# Substitutions in a minibinder for an hxlR-type helix-turn-helix protein

The target, an HTH hxlR-type domain-containing protein from the Parcubacteria group: MNILQNSQYQKILSHGMKMLGDAWILLIIDQLRKKEKRFSQIEKEILNINPVTLTKRLKKMEQCHLIERDEQAKQTVYYRLTERGQELLPIIDSIEAYIHKHVQAEDCICKKDQ

The starting binder, a 67-residue helical miniprotein: SEREELRRIARKFSRSSRDYARENGEDSSPFTELAREVEEASSEDELDAVIYRTDSDLEEILDRLEQ

Computed backbone of the complex, before any changes:
């Protein structure tokens, strides 16, 4: 492996991992899984997201071609997944499966609720 | 209600954007006006319009800060 190919691979991996490691981006994609949504519908469903943070993430996701903005009449905007954004859903499914199995519930808290 | 939940979201958005503008040395007065419009809005459509305009004004600030 020559050093140039290794360096380019590391740049690509670093960029992709920063995007895929962003919890807000992943939560937004999950919210858009079944249908397009307005800003308020997304904000309402993501626990504790600051609206400014949501705006920043939606702007970045659009720039990265993960979502599309659809401006409707009456100053209404809907967001929906692009085909590229939809390709992240299996990854999110795997993360959610891991969380369901191992985080918060089953090892420490789930026993108390029973 | 759906309208009052939407009002809470619009209120949070306009106020958070106002604070963001102030923290970054930007003009916060558009968000002060939008916060007033949140309380005067009488319909979900009016509240959606406030959210839309808040987003638009905030995006202009974000574009400036990227430069």

The site combines a helical surface of the target, including Phe39, Pro51, Val52 and Thr55, with strands bearing Arg69, Glu71 and Val77. The binder meets it with helices 1 and 3, pairing acidic side chains with target Arg38, Lys59 and Arg69. All structures, and all gains, losses and ties in binding, are computed estimates rather than measurements. Each variant is built on and compared with the current lead, initially the starting binder.

1. As a variant of the current lead, p.Glu2Met + p.Phe13Leu is predicted to be a much weaker binder. No reliable complex emerges. Binder Glu2 only grazes target Lys44, whereas Phe13 rests on target Phe39 and Pro51, so removal of the ring is the likelier cause.

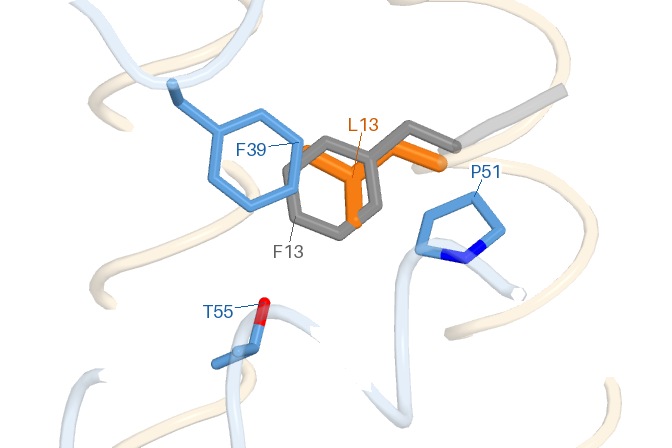
p.Phe13Leu near target Phe39, Pro51 and Thr55, with the old side chain gray, the new one orange and target residues blue. In every panel, a dashed line is a polar contact in that particular model; the description keeps to bonds found in a majority of the models.

2. If p.Glu5Met + p.Glu66Asp is engineered into the binder, the target is expected to find it an essentially unchanged partner. Met5 lies against target Lys44 as the glutamate does, and the shorter Asp66 gives up only glancing contact with target Lys59 and Gln63. The lead stands.

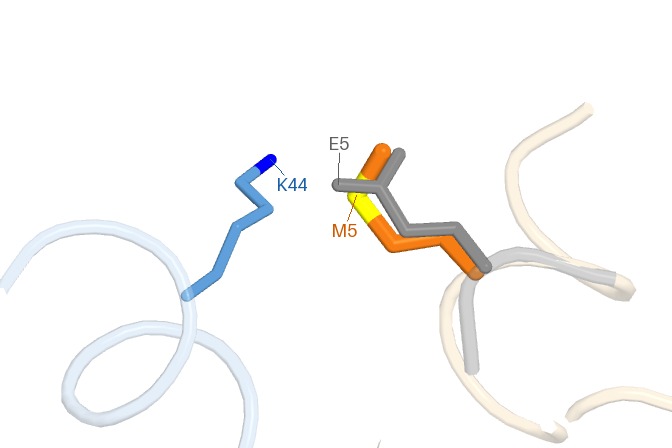
p.Glu5Met beside target Lys44.

3. Introducing p.Phe13Tyr + p.Tyr52His sharply lowers predicted affinity, and the binder's placement becomes uncertain. In the lead, Phe13 covers target Phe39 and Pro51, while Tyr52 hydrogen-bonds to target Glu71 and lies against Gln75 and Val77. A shorter histidine may not reproduce that reach, but either substitution could contribute.

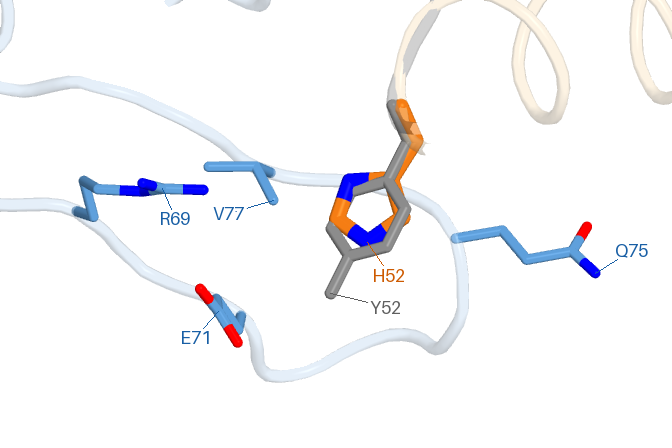
p.Tyr52His among target Arg69, Glu71, Gln75 and Val77.

4. The p.Ser16Gln + p.Tyr20Phe change hurts predicted binding. Binder Phe20 keeps the tyrosine's contacts with target Val52 and Lys56, and Gln16, like serine, merely brushes target Asn50, Pro51 and Val52. The losses appear elsewhere: binder Ile9 leaves target Lys44, and binder Tyr52 loses its hydrogen bond to Glu71.

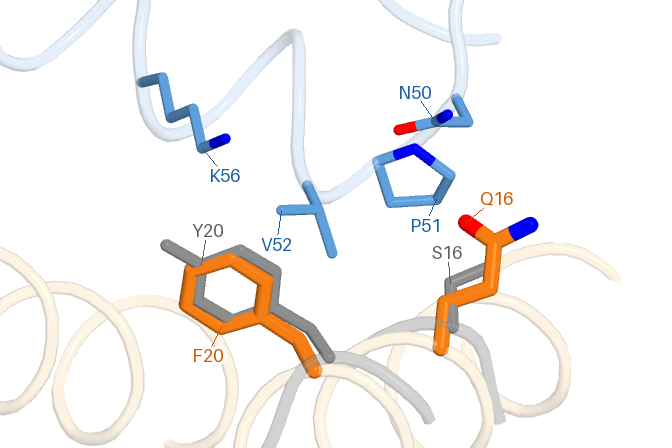
p.Ser16Gln + p.Tyr20Phe near target Asn50, Pro51, Val52 and Lys56.

5. As a variant of the current lead, p.Ser16Ala + p.Tyr20Phe is modelled as an about equally effective binder, and is not adopted. Both positions keep their contacts. This variant differs from the preceding one only at binder position 16, which implicates glutamine in that loss, perhaps because its longer side chain shifts the binder on the target.

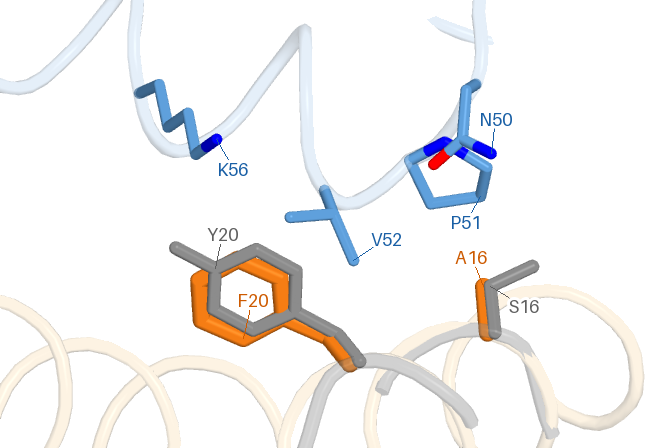
p.Ser16Ala + p.Tyr20Phe near target Asn50, Pro51, Val52 and Lys56.

6. If p.Asp45Tyr + p.Glu66Thr is engineered into the binder, the target is expected to find it a far looser partner. The model settles on no dependable arrangement. Binder Asp45 has no persistent target contact and Glu66 only skims target Lys59 and Gln63, so the contacts leave this result unexplained.

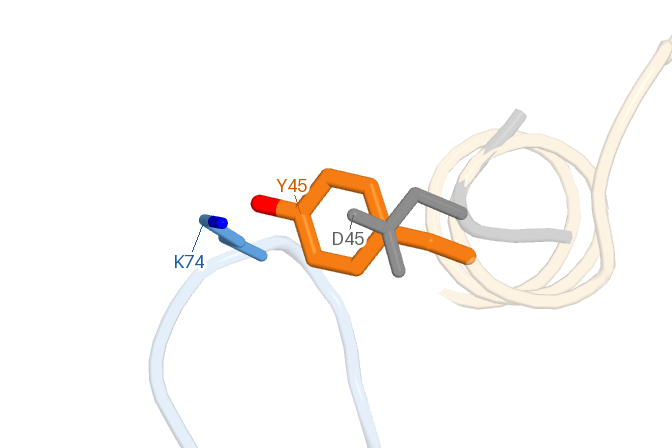
p.Asp45Tyr near target Lys74, with the variant superposed on the earlier design's pose.

7. Introducing p.Ser17Val + p.Asp48Trp greatly lowers computed affinity and leaves the docking unresolved. Binder Ser17 scarcely meets target Val52, but Asp48 forms a salt bridge with target Arg38. Exchanging that carboxylate for a bulky, neutral indole is a plausible cause, although valine may share responsibility.

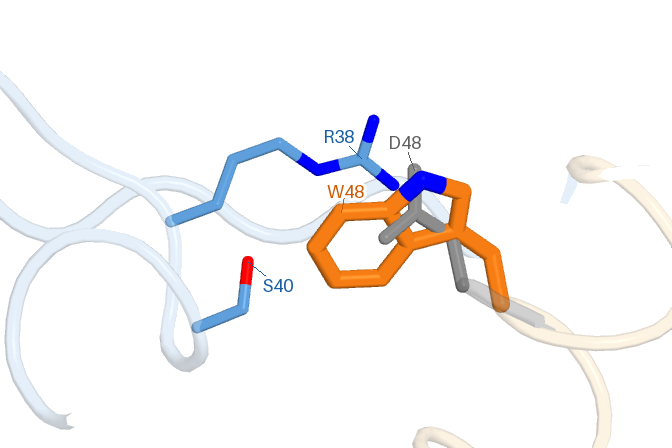
p.Asp48Trp beside target Arg38 and Ser40.

8. The p.Ile9Val + p.Glu44Leu change helps predicted binding, and this variant becomes the current lead. In helix 1, Ile9 lies against target Glu43 and Lys44, whereas the smaller valine settles on Ser40. Binder position 44 makes no lasting target contact with either side chain. Valine may let the helix seat differently, or leucine may act through the binder's fold.

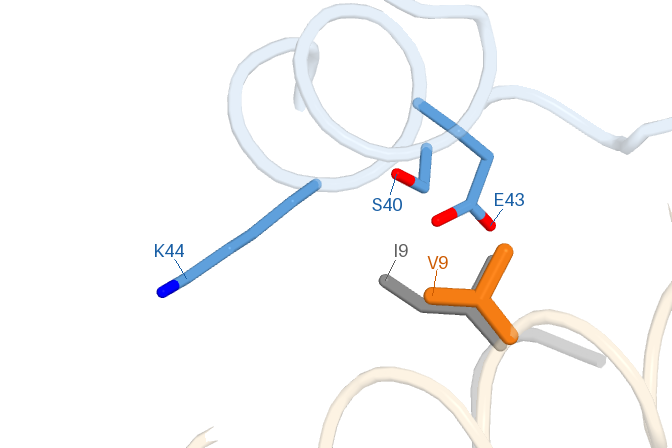
p.Ile9Val near target Ser40, Glu43 and Lys44.

9. As a variant of the current lead, p.Lys12Glu + p.Asp45Gln is predicted to bind far more weakly. No convincing complex is found. In the lead, Lys12 lies on target Pro51 and forms a salt bridge with Glu43, so charge reversal could turn attraction into repulsion. Binder Asp45 only grazes target Lys74, yet both variants replacing it fare badly, and its loss may also matter.

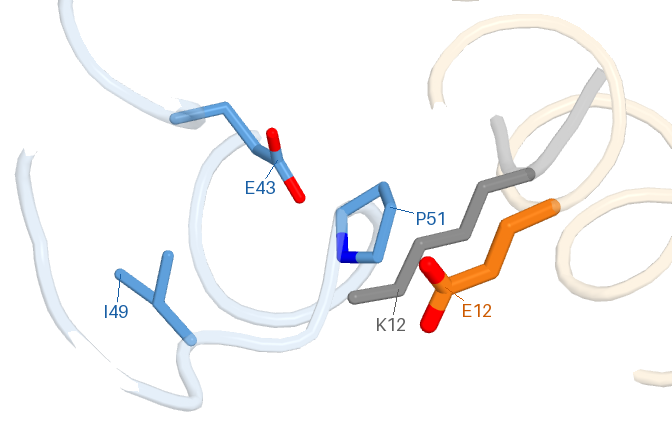
p.Lys12Glu near target Glu43, Ile49 and Pro51.

10. If p.Phe13His + p.Glu66Asp is engineered into the binder, the target is expected to find it much the same partner. Histidine preserves a flat ring against target Phe39 and Pro51, and Asp66 again falls out of contact. Binder Asp55 trades its salt bridge with target Arg69 for a hydrogen bond to Thr55, while binder Glu59 takes over the arginine. The lead is retained.

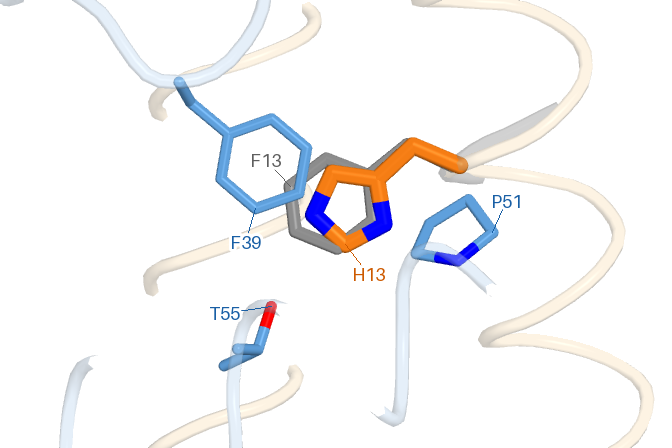
p.Phe13His near target Phe39, Pro51 and Thr55.

11. Introducing p.Tyr20Phe + p.Asp55Gln raises predicted affinity, giving a new lead. Binder Phe20 still rests on target Val52 and Lys56. The longer, neutral Gln55 gives up the salt bridge to target Arg69 but hydrogen-bonds to target Tyr79, and binder Glu59 pairs with the arginine instead. Engaging both target residues may explain the gain, although neither substitution is tested alone.

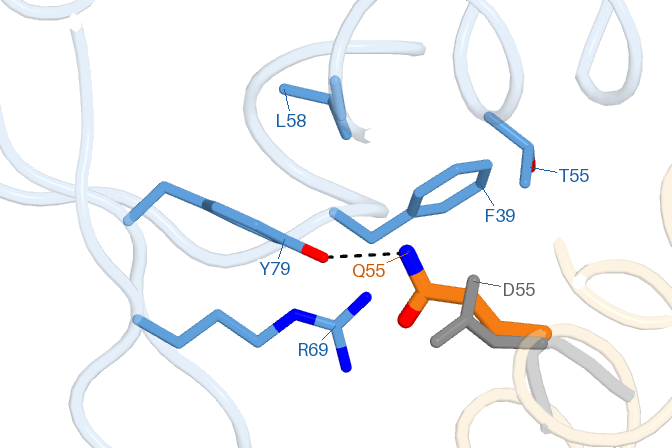
p.Asp55Gln among target Phe39, Thr55, Arg69 and Tyr79.

12. The p.Phe13Lys + p.Arg53Phe change is computed to hurt binding. Binder Lys13 still contacts target Phe39 and Pro51, and Phe53 reaches target Gln75, where arginine has no steady contact. Further contacts appear, including a salt bridge from binder Arg8 to target Glu43. These additions do not account for the decline; a flexible, charged chain may cover the nonpolar patch less well than a ring.

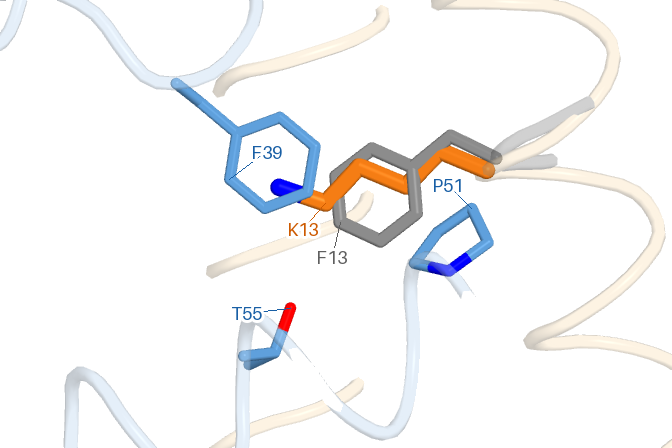
p.Phe13Lys near target Phe39, Pro51 and Thr55.

13. As a variant of the current lead, p.Phe13Tyr + p.Gln55Glu is predicted to bind about equally well, and is not carried forward. Binder Tyr13 keeps the ring contacts and adds a hydrogen bond to target Thr55. Binder Glu55 holds both target Tyr79 and Arg69, while binder Glu59 loses its bridge to that arginine. Tyrosine is thus tolerated at position 13 here, which casts suspicion on His52 in variant 3.

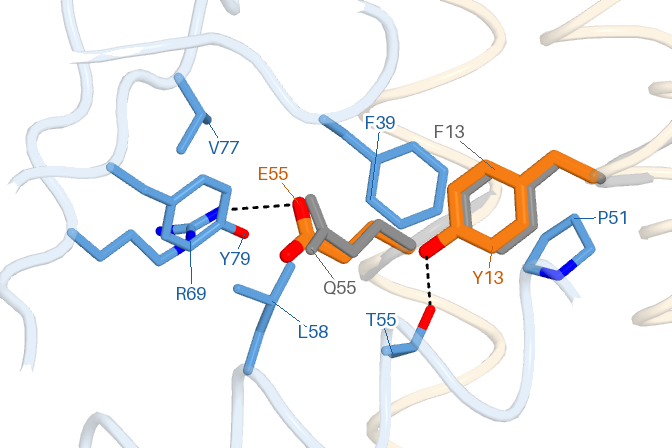
p.Phe13Tyr + p.Gln55Glu near target Phe39, Pro51, Thr55, Arg69 and Tyr79.

14. If p.Gln55Glu + p.Glu59Leu is engineered into the binder, the target is expected to find it a tighter partner, and it becomes the current lead. Binder Glu55 keeps the hydrogen bond to target Tyr79 and assumes Glu59's salt bridge with Arg69. Binder Leu59 lies against target Thr55 and Lys59, and binder Tyr52 gains packing with Glu71. The pair appears complementary: one carboxylate serves both polar partners, freeing the neighbouring helical turn for nonpolar contact.

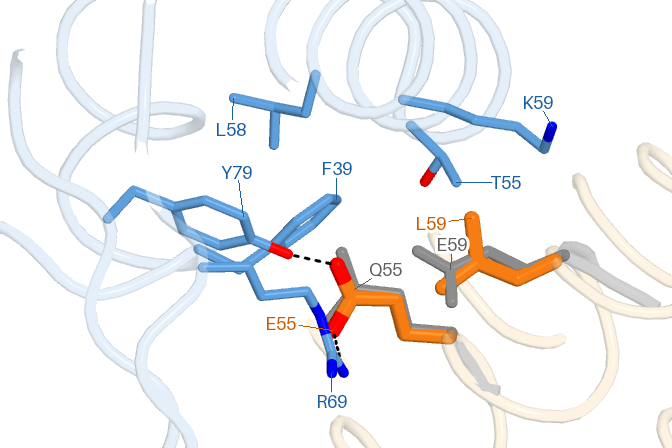
p.Gln55Glu + p.Glu59Leu among target Thr55, Lys59, Arg69 and Tyr79.

15. Introducing p.Lys12Asn + p.Glu33Arg keeps predicted affinity about level, and the lead stands. Binder Asn12 touches target Pro51 as lysine does, and position 33, in helix 2, remains out of contact. Lys12 has no salt bridge in this lead, and its positive charge appears dispensable.

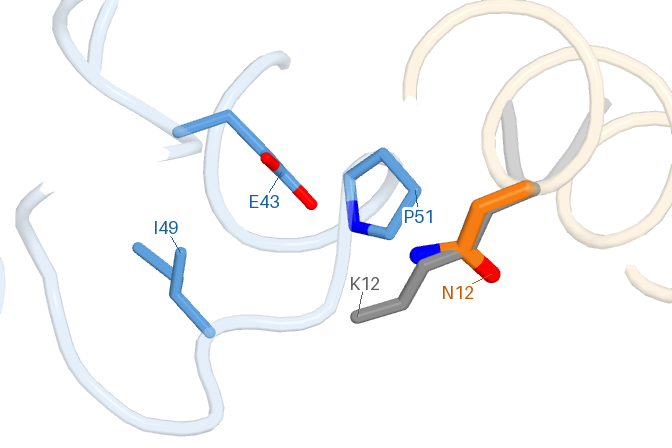
p.Lys12Asn near target Glu43, Ile49 and Pro51.

16. The p.Tyr52His + p.Glu55Leu change hurts modelled binding. Binder His52 stays against target Gln75 and Val77 but exchanges its interactions with Glu71 for a hydrogen bond to the backbone of target Lys74. Binder Leu55 contacts target Phe39, Thr55 and Tyr79, yet can neither pair with Arg69 nor hydrogen-bond to Tyr79. The new contacts apparently fail to repay the polar ones lost.

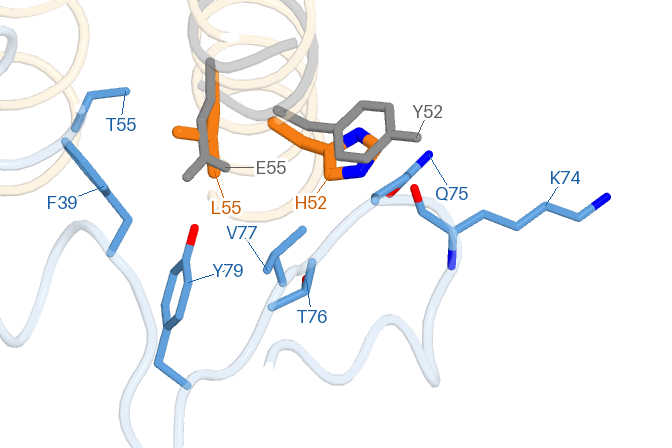
p.Tyr52His + p.Glu55Leu near target Phe39, Thr55, Lys74, Gln75, Val77 and Tyr79.

17. As a variant of the current lead, p.Val9Ile + p.Glu66Ser is predicted to be a comparable binder, and is not adopted. Binder Ile9 meets target Ser40 and Glu43 just as valine now does, which cautions against crediting valine alone for variant 8. Ser66 forfeits a salt bridge to target Lys59 and a hydrogen bond to Gln63, suggesting that these peripheral interactions contribute little.

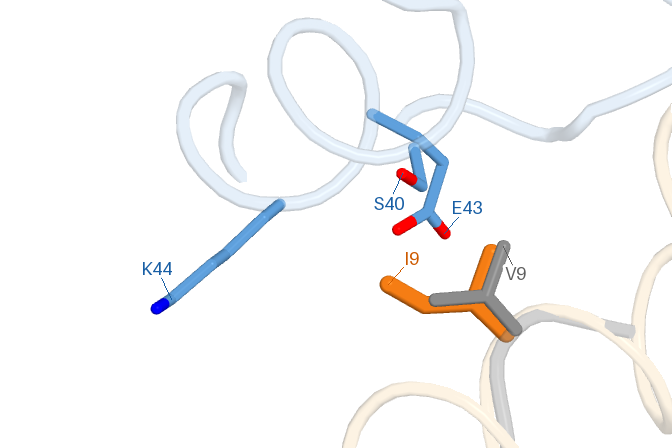
p.Val9Ile near target Ser40, Glu43 and Lys44.

The best design overall is variant 14, which has a confidently modelled interface and is predicted to bind far better than the starting binder. It carries p.Ile9Val + p.Tyr20Phe + p.Glu44Leu + p.Asp55Glu + p.Glu59Leu.

Its sequence: SEREELRRVARKFSRSSRDFARENGEDSSPFTELAREVEEASSLDELDAVIYRTESDLLEILDRLEQ

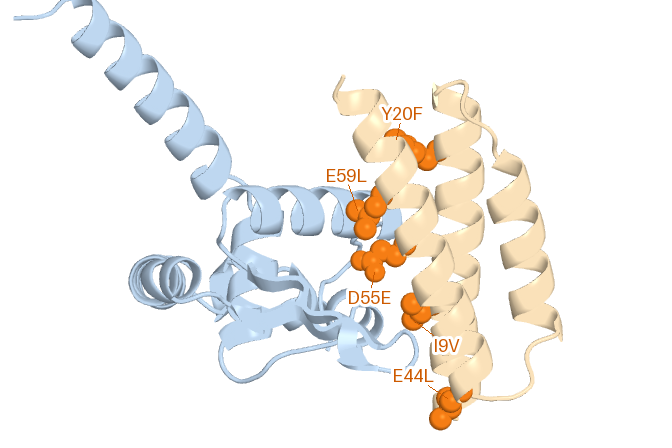
The final complex, with the target pale blue, the binder pale orange and side chains that differ from the start as orange spheres.

The predictions favor a nonpolar core bordered by well-matched polar groups. In binder helix 1, position 13 suits a ring over target Phe39 and Pro51, with phenylalanine, histidine and tyrosine each accommodated. Position 20 takes phenylalanine or tyrosine against target Val52 and Lys56, position 9 takes valine or isoleucine, and position 16 is best kept small.

In helix 3, the favored arrangement has Asp48 facing target Arg38, Tyr52 reaching target Glu71, and Glu55 joining target Arg69 and Tyr79. Binder Ile51 covers target Phe39, while Leu58, Leu59 and Leu62 line the target helix from Val52 to Lys59, with binder Asp63 pairing with that lysine. Of these, positions 51, 58, 62 and 63 remain untested.

The predictions argue against glutamine at binder position 16. More tentatively, because the substitutions come in pairs, they also disfavor leucine or lysine at 13, glutamate at 12, replacement of Asp45, tryptophan at 48, histidine at 52 and leucine at 55.